Antibody replacements at an interface with ribonuclease P protein

The starting design is an antibody Fv that sits against the ribonuclease P protein component of Buchnera aphidicola, with loops from both chains gathered around the target's C-terminal end. All structures here are models, and every effect on binding is a computed estimate that no experiment has checked.

Target sequence: MNKNYFFSKKLRLLNYVDINKVYKNHSFFRIKAFQMIILSRLSYLEYPRLCINISKKYIKLSCDRNRIKRLVRESFRKLQYDLIKMDYIILFTSNISNISNIILNRNLGNLWNYYVFPNY

Starting design: VH: QVQLQQSAAELARPGASVKMSCKASGYTFTDFWIHWVKQRPGQGLEWIGYIAPQFGYTEYNQNFKDKTTLTADKSSSTAYMQLNSLTSEDSAVYYCARVGPGVGLYYWGQGTLVTVSA VL: DIVLTQSPASLAVSLGQRATISCRASESLYKRDRNFLNWFQQTPGQPPKLLIYGGTNLASGVPARFSGSGSGTDFSLNIHPMEEDDTAMYFCQQTKSKPMTFGGGTKLEIK

Computed backbone of the complex, before any changes:
Amino acid sequence: MNKNYFFSKKLRLLNYVDINKVYKNHSFFRIKAFQMIILSRLSYLEYPRLCINISKKYIKLSCDRNRIKRLVRESFRKLQYDLIKMDYIILFTSNISNISNIILNRNLGNLWNYYVFPNY
Amino acid sequence: QVQLQQSAAELARPGASVKMSCKASGYTFTDFWIHWVKQRPGQGLEWIGYIAPQFGYTEYNQNFKDKTTLTADKSSSTAYMQLNSLTSEDSAVYYCARVGPGVGLYYWGQGTLVTVSA
Amino acid sequence: DIVLTQSPASLAVSLGQRATISCRASESLYKRDRNFLNWFQQTPGQPPKLLIYGGTNLASGVPARFSGSGSGTDFSLNIHPMEEDDTAMYFCQQTKSKPMTFGGGTKLEIK
């Protein structure tokens, strides 16, 4: 089958109940690095899903939040067939708006690698 | 000084089950997955599957899905593999292994020999 | 499953000479700007030892006389100069797709 790498609607973790399950049951595989946290939980779906939680407390400008969201989605969609099939929430623990796209992409790649075959 | 220490050799009869262990030290056990690999005498290597110890998440090579059960005990930093319904085809050395991040399966246990004889 | 075909099955090389072992994959192992091909050495009674990862990268603690080359479907492991301790079985492994698979092995010994 031809694989597409779009960030399609099915990859979006939007359901409040499912999001809450990831937060409350503590992630299967919690990683903290590069001022980011990945929470994850088995969903038993055949594809991964992503929720991006950027606090206005840390990143105040909407253009910065939108830039960061775009970079996160880009890194996720490219790995969608290699990531463990889980529900993911990405959180930010500080203001990273000053980090360049090149550095942020590298940091996201290194962060996602904990969940990408064969690096786990 | 990452180490994977495997349990002693097993002698078993056809139809029985054996359970072997892989005790990890020198790192945070729940941060990495434990892979299992089979090697029959004079044969190549077969990947069995892995376990992520935090919540017991497993994936299996389809060839081993009905033969093996992978578990882990976080409190003892030990992964386990159980082989069921043993036949002579299950006589092999079984390794546990862990990745070095970005470099593949760098850390290996010393192996557990399973011998199945009537 | 991705099939890895190693050649030769057995190889004898004089001390100081070059040993070359080939591994061919049933499909490309190139993905996300890298090759998912590793090489292992195994001496009798020992677990496999990682030599090369990513087709060409030398693993920590491995002597520089080992090298890997190739991309996509065709890969080679080179040992130069051949030493006594290099008598072993050698396996390639792909990690691009589950299940991970290994080549059938190449027995290398001193001529």

Residues are numbered sequentially along each chain, not by an antibody scheme. Heavy-chain W33, Y50 and V99 surround target Y120, with W33 also touching I84 and Y50 touching F117. Heavy-chain F55 and Y57 rest on target S27 and L42, respectively. Light-chain F36 and T95 meet target P118, light-chain K98 and M100 meet F117, and light-chain K31 and R32 form salt bridges with D82. Each round modifies the template, the best design so far.

1. Q: Heavy-chain T30 has no steady target contact, and light-chain T95 lies against target P118. What follows from T to F at position 30 together with T to E at position 95? A: Predicted affinity increases greatly, and this becomes the template. E95 keeps the P118 contact and hydrogen-bonds to target Y120, while F30 finds no steady partner. The pose shifts, with heavy-chain W33 and Y50 leaving Y120 and W33 settling on target Y115, V116 and F117. The longer, polar glutamate may anchor the tyrosine, although neither replacement is tested alone.

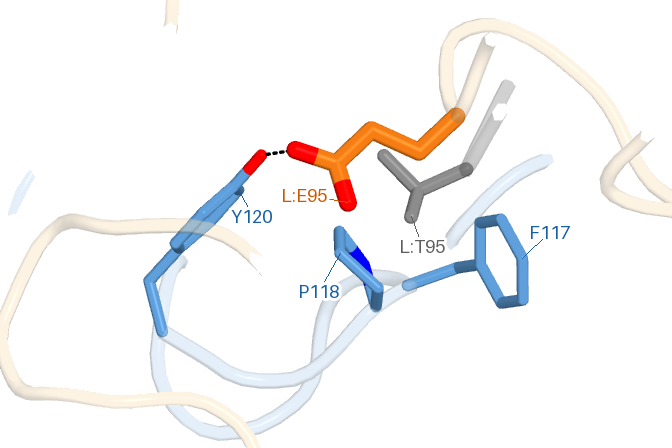
Light-chain T to E at position 95 beside target F117, P118 and Y120, with the old side chain gray, the new one orange and target residues blue. In every panel, a dashed line is a polar contact in that particular model; only those that persist from model to model count as bonds in the text.

2. Q: Light-chain R34 only grazes target Y120. What does R to L at position 34 do? A: It is predicted to weaken binding sharply, and the template stays. The model cannot place the variant reliably, so its contacts are unknown. Arginine's reach or charge may matter more than its faint contact suggests.

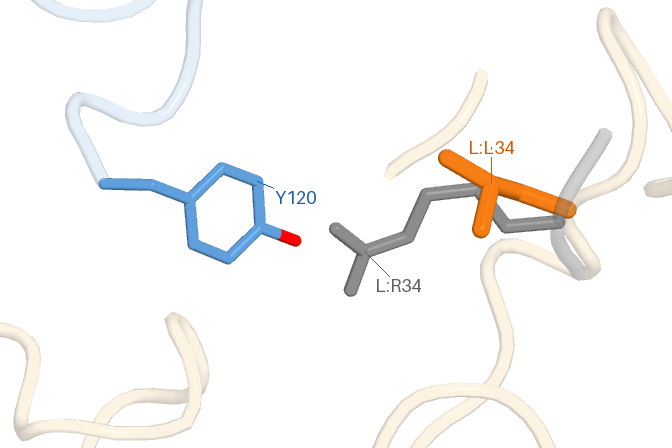
Light-chain R to L at position 34 near target Y120, overlaid on the earlier design's pose.

3. Q: Heavy-chain G102 and G104, in CDR-H3, both brush target Y120. How does the design respond to G to H at position 102 and G to K at position 104? A: The pair is predicted to destabilize the complex severely and is discarded. No dependable pose emerges. Glycine takes little room and permits unusual backbone angles, so larger residues could crowd the target or reshape the loop.

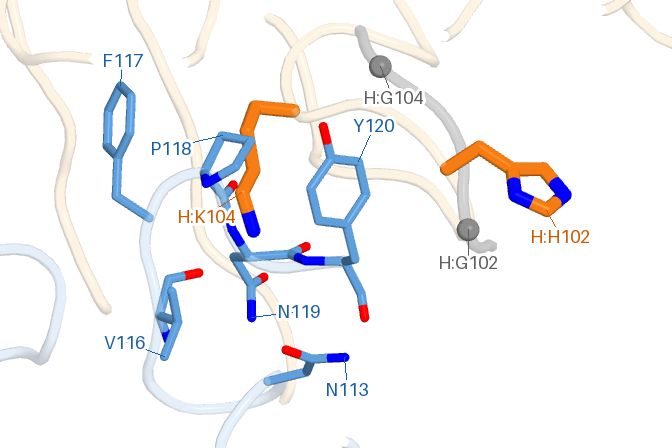
Heavy-chain G to H at position 102 and G to K at position 104, overlaid on the earlier pose beside target N113 and V116 through Y120.

4. Q: Heavy-chain V99 contacts target P118 and N119, while light-chain E95 touches P118 and hydrogen-bonds to Y120. What about V to Q at position 99 with E to I at position 95? A: Predicted affinity decreases, so neither is kept. Q99 bonds to the N119 backbone, and I95 lies against Y120 but cannot hydrogen-bond through its side chain. Light-chain N38 picks up a bond to Y120, while heavy-chain W33 loses P118 and N119. The new contacts apparently fail to make up for the old.

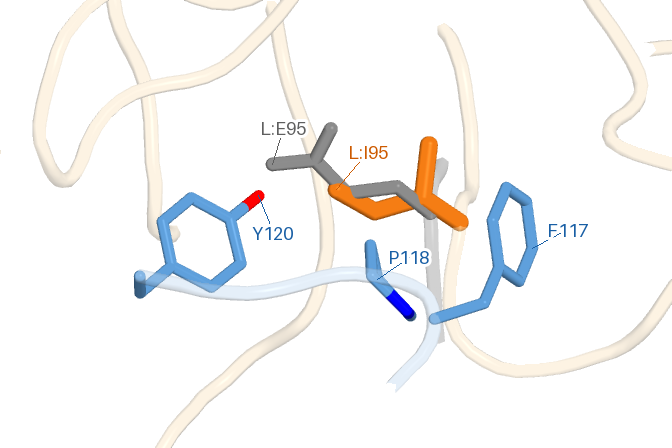
Light-chain E to I at position 95 with target F117, P118 and Y120.

5. Q: Heavy-chain F30 has no steady partner, and heavy-chain Y57 rests on target L42 and I84. What happens with F to T at position 30 and Y to Q at position 57? A: The variant is predicted to bind far more weakly, leaving the template unchanged. Its placement is too uncertain to read contacts from. Glutamine may cover the two greasy target side chains poorly, but the loss of F30 could also contribute.

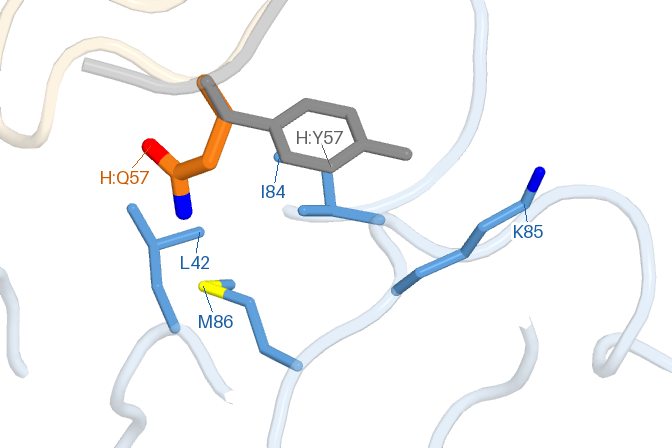
Heavy-chain Y to Q at position 57, superimposed on the earlier pose near target L42, I84, K85 and M86.

6. Q: Heavy-chain Q54, in CDR-H2, lies against target F29. What comes of Q to R at position 54? A: This single replacement is predicted to strengthen binding greatly and enters the template. R54 rests against target F28 and hydrogen-bonds to its backbone. Heavy-chain F30 and framework K74 now touch F28 too. Arginine's long chain and hydrogen-bonding tip probably help draw this part of the target into the interface.

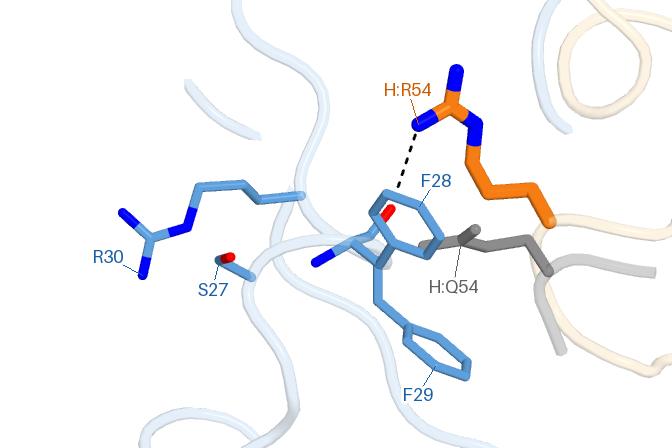
Heavy-chain Q to R at position 54 alongside target S27, F28, F29 and R30.

7. Q: Heavy-chain D31 scarcely reaches target N119, and heavy-chain Y57 covers target L42, I84 and K85. How do D to M at position 31 and Y to W at position 57 fare? A: Predicted affinity decreases steeply, and both are dropped. M31 reaches target Y114, W57 keeps all of tyrosine's partners, and heavy-chain R54 adds a bond to the target R30 backbone. These contacts do not explain the decline.

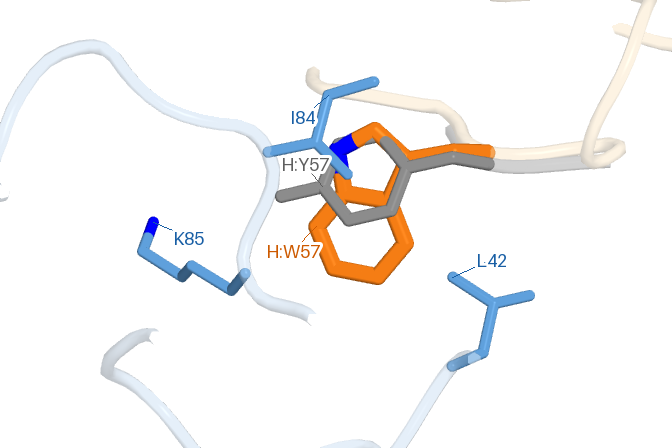
Heavy-chain Y to W at position 57 with target L42, I84 and K85.

8. Q: Heavy-chain F30 touches target F28, and light-chain K98 rests on target F117, close to the similarly charged target K85. What is the effect of F to Y at position 30 plus K to I at position 98? A: Predicted affinity is essentially unchanged, and the template is retained. I98 keeps F117 without the like-charge pairing, and heavy-chain Y57 bonds to the K85 backbone. However, Y30 loses F28, and light-chain R32 loses target L79. Gains and losses may cancel.

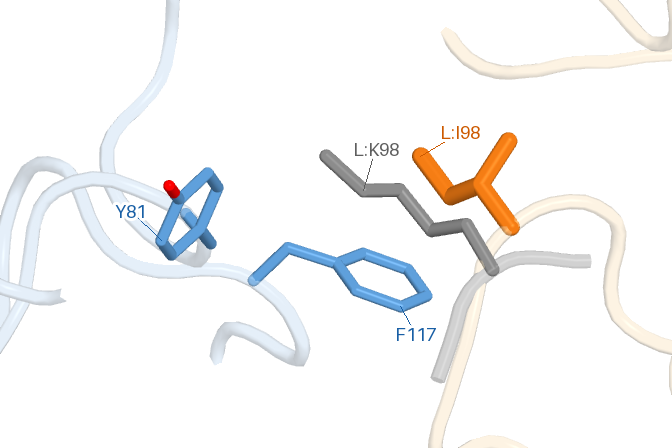
Light-chain K to I at position 98 near target Y81 and F117.

9. Q: Heavy-chain F30 sits on target F28, whereas heavy-chain G56 has no steady contact. Where do F to L at position 30 and G to N at position 56 lead? A: They are predicted to weaken binding and are not adopted. Neither new residue holds a target contact. Heavy-chain R54 loses its bond to F28, K74 leaves F28, and Y57 leaves target K85. Either a smaller side chain at 30 or an altered turn at 56 could loosen this region.

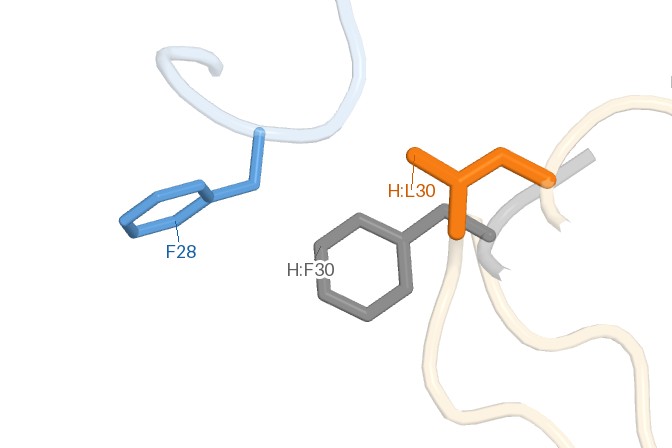
Heavy-chain F to L at position 30 beside target F28.

10. Q: Heavy-chain V99 now lies against target Y120. What does V to P at position 99 bring? A: Predicted binding stays about level, so the template keeps valine. P99 preserves the Y120 contact, heavy-chain F32 joins it, and light-chain R32 bonds to the target F117 backbone. Meanwhile, heavy-chain R54 loses its bond to target F28, and K74 leaves that residue. Compact proline seems to fit, with gains in one region offset in another.

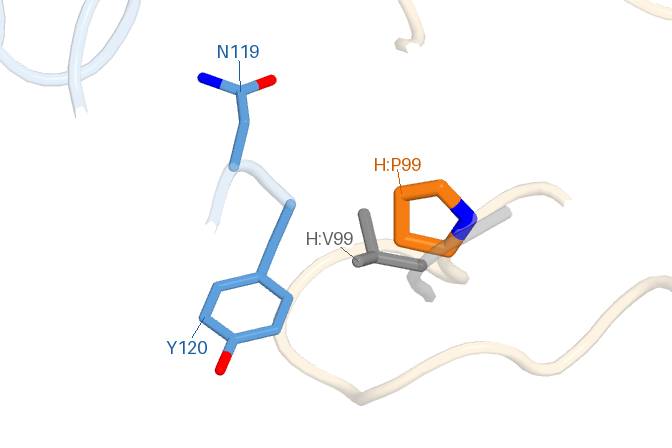
Heavy-chain V to P at position 99 with target N119 and Y120.

11. Q: Heavy-chain W33 spans target I84, Y115, V116, F117 and N119. What results from W to Y at position 33? A: The variant is predicted to bind more weakly, and tryptophan stays. Y33 hydrogen-bonds to the Y115 and V116 backbones and gains P118, but no longer lies against Y115 or F117. The broader tryptophan ring plausibly offers more through nonpolar contact than tyrosine recovers through hydrogen bonds.

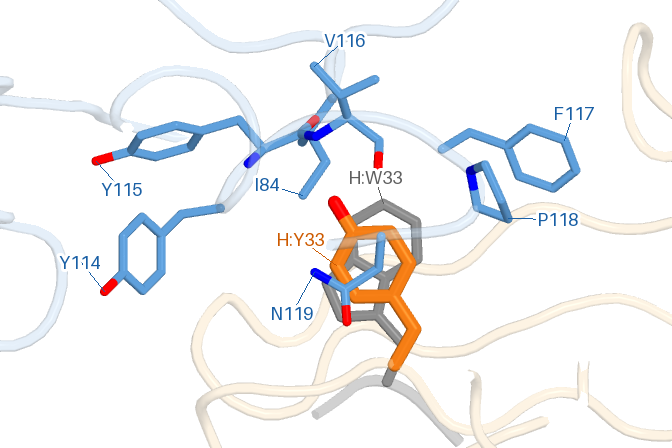
Heavy-chain W to Y at position 33 among target I84 and Y114 through N119.

12. Q: Heavy-chain G102 makes only glancing contact with target Y120. How does G to A at position 102 play out? A: It is predicted to destabilize the complex and is set aside. A102 still hardly touches Y120. Heavy-chain V103 gains contact with that tyrosine, but light-chain R34 and E95 both lose their hydrogen bonds to it. Even a methyl group seems enough to disturb this site, consistent with round 3.

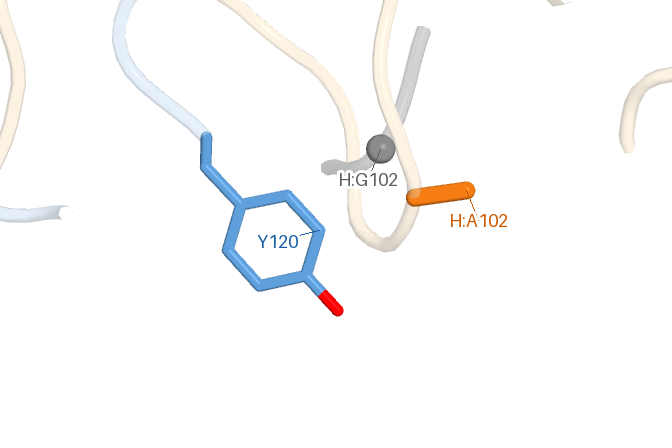
Heavy-chain G to A at position 102 near target Y120.

13. Q: Heavy-chain D31 skims target N119, and heavy-chain V99 rests on target Y120. What happens when D to L at position 31 accompanies V to P at position 99? A: Predicted affinity increases, and both join the template. L31 still only skims N119, and P99 keeps Y120. Heavy-chain F32 gains Y120, while R54 reaches target I31 and bonds to the R30 backbone. Since proline alone is neutral in round 10, leucine appears to contribute, by itself or with proline, though its own contact does not show how.

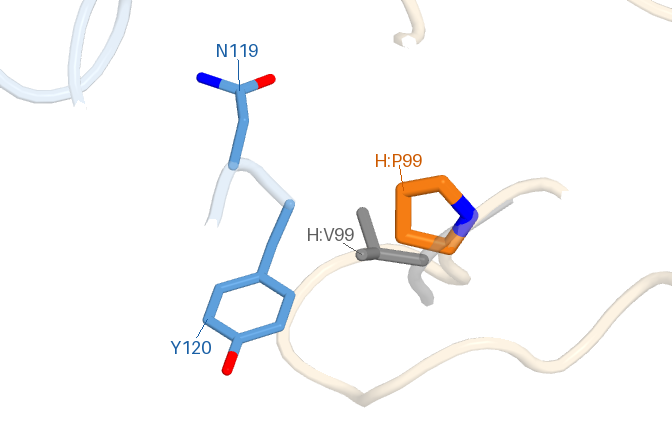
Heavy-chain V to P at position 99 next to target N119 and Y120.

14. Q: Heavy-chain Y50 touches target F117, and heavy-chain Y57 covers target L42, I84 and K85. What follows from Y to H at both positions 50 and 57? A: Predicted affinity decreases drastically, and the tyrosines remain. The model finds no trustworthy arrangement. Smaller, more polar rings may suit these largely nonpolar surfaces poorly, though the two effects cannot be separated.

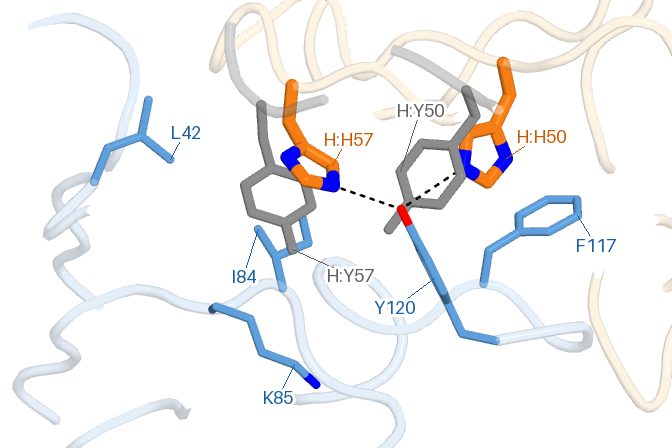
Heavy-chain Y to H at positions 50 and 57, laid over the earlier pose with target L42, I84, K85, F117 and Y120.

15. Q: Heavy-chain P99 touches target Y120, and light-chain E95 contacts P118 and Y120, hydrogen-bonding to the latter. What do P to L at position 99 and E to T at position 95 do? A: Together they are predicted to weaken binding greatly, so the template holds. L99 moves to P118, and T95 only brushes F117 and P118. Heavy-chain W33 and H35 gain contacts nearby, but neither replaced position holds Y120. Threonine is probably too short to stand in for glutamate, and leucine may add to the disturbance.

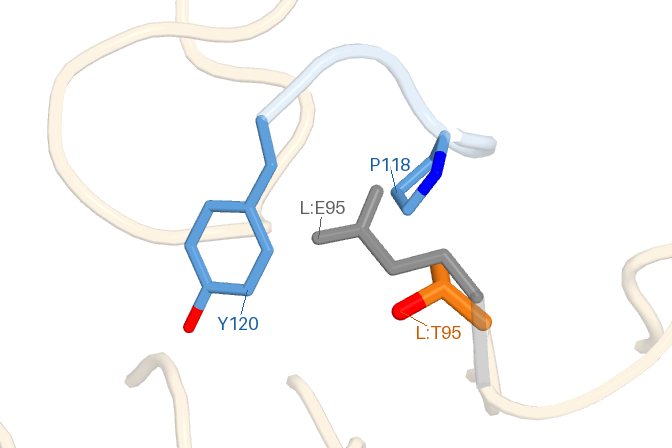
Light-chain E to T at position 95 with target P118 and Y120.

16. Q: Heavy-chain F30 rests on target F28, while light-chain E95 engages target P118 and Y120. How about F to P at position 30 with E to A at position 95? A: The variant is predicted to bind much more weakly and is not carried forward. P30 still touches F28 and A95 keeps P118, but both A95 and heavy-chain F32 are out of contact with Y120. Losing the hold on that tyrosine is again a plausible cause, although proline could also alter CDR-H1.

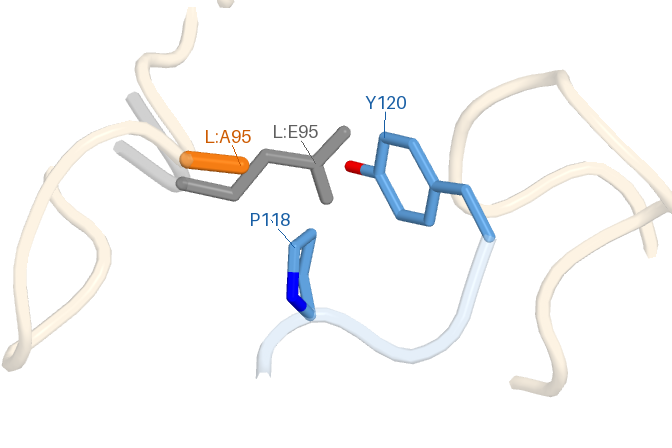
Light-chain E to A at position 95 beside target P118 and Y120.

17. Q: Heavy-chain H35 is just within reach of target F117. What is the result of H to W at position 35? A: It is predicted to destabilize the complex substantially, and histidine stays. W35 makes fuller contact with target F117 and P118, which does not explain the loss. The larger ring may strain the antibody's own packing.

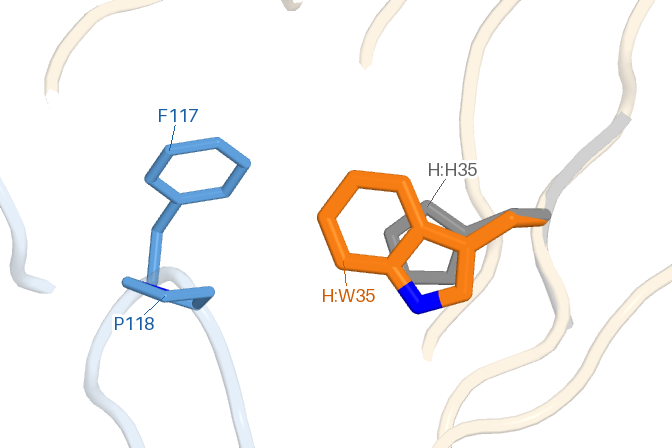
Heavy-chain H to W at position 35 with target F117 and P118.

The best design overall comes from round 13 and is predicted to bind far more tightly than the start, with a confidently modeled interface. It carries heavy-chain F30, L31, R54 and P99, and light-chain E95.

Final design: VH: QVQLQQSAAELARPGASVKMSCKASGYTFFLFWIHWVKQRPGQGLEWIGYIAPRFGYTEYNQNFKDKTTLTADKSSSTAYMQLNSLTSEDSAVYYCARPGPGVGLYYWGQGTLVTVSA VL: DIVLTQSPASLAVSLGQRATISCRASESLYKRDRNFLNWFQQTPGQPPKLLIYGGTNLASGVPARFSGSGSGTDFSLNIHPMEEDDTAMYFCQQEKSKPMTFGGGTKLEIK

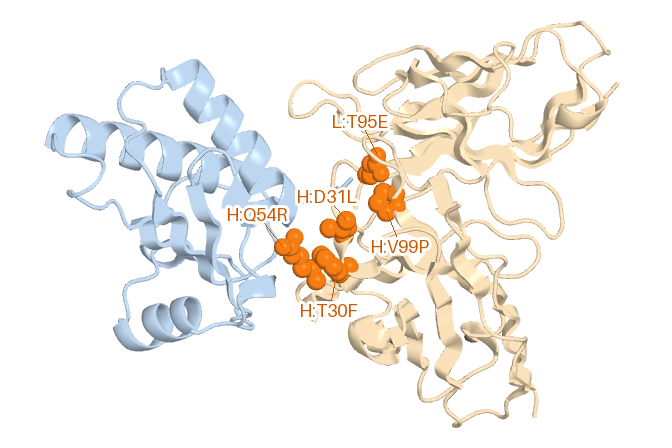
The whole final complex, with the target pale blue, the binder pale orange and side chains that differ from the start as orange spheres.

The predictions favor a binder that encloses the target's C-terminal stretch, Y115 to Y120. That means a broad ring at heavy-chain 33, an aromatic at heavy-chain 50 against F117, and a compact residue at heavy-chain 99 beside Y120. Long, polar light-chain R34 and E95 hydrogen-bond to that tyrosine. Every variant lacking E95 after its introduction has lower predicted affinity, though each carries a second replacement.

At target F28 to I31, the models favor arginine at heavy-chain 54, the clearest single gain, with F30 alongside. Aromatic heavy-chain F55 and Y57 cover the nonpolar patch around target I84. Charged partners complete the interface, with light-chain K31 and R32 at target D82 and heavy-chain E59 at target K85, though these pairings are never varied.

The predictions argue against adding a side chain at heavy-chain G102, enlarging heavy-chain H35, shrinking heavy-chain W33 or making light-chain R34 nonpolar. Paired replacements also counsel caution at heavy-chain Y50, Y57 and G104. Extra contacts alone are a poor guide here, since several variants gain them while predicted affinity decreases.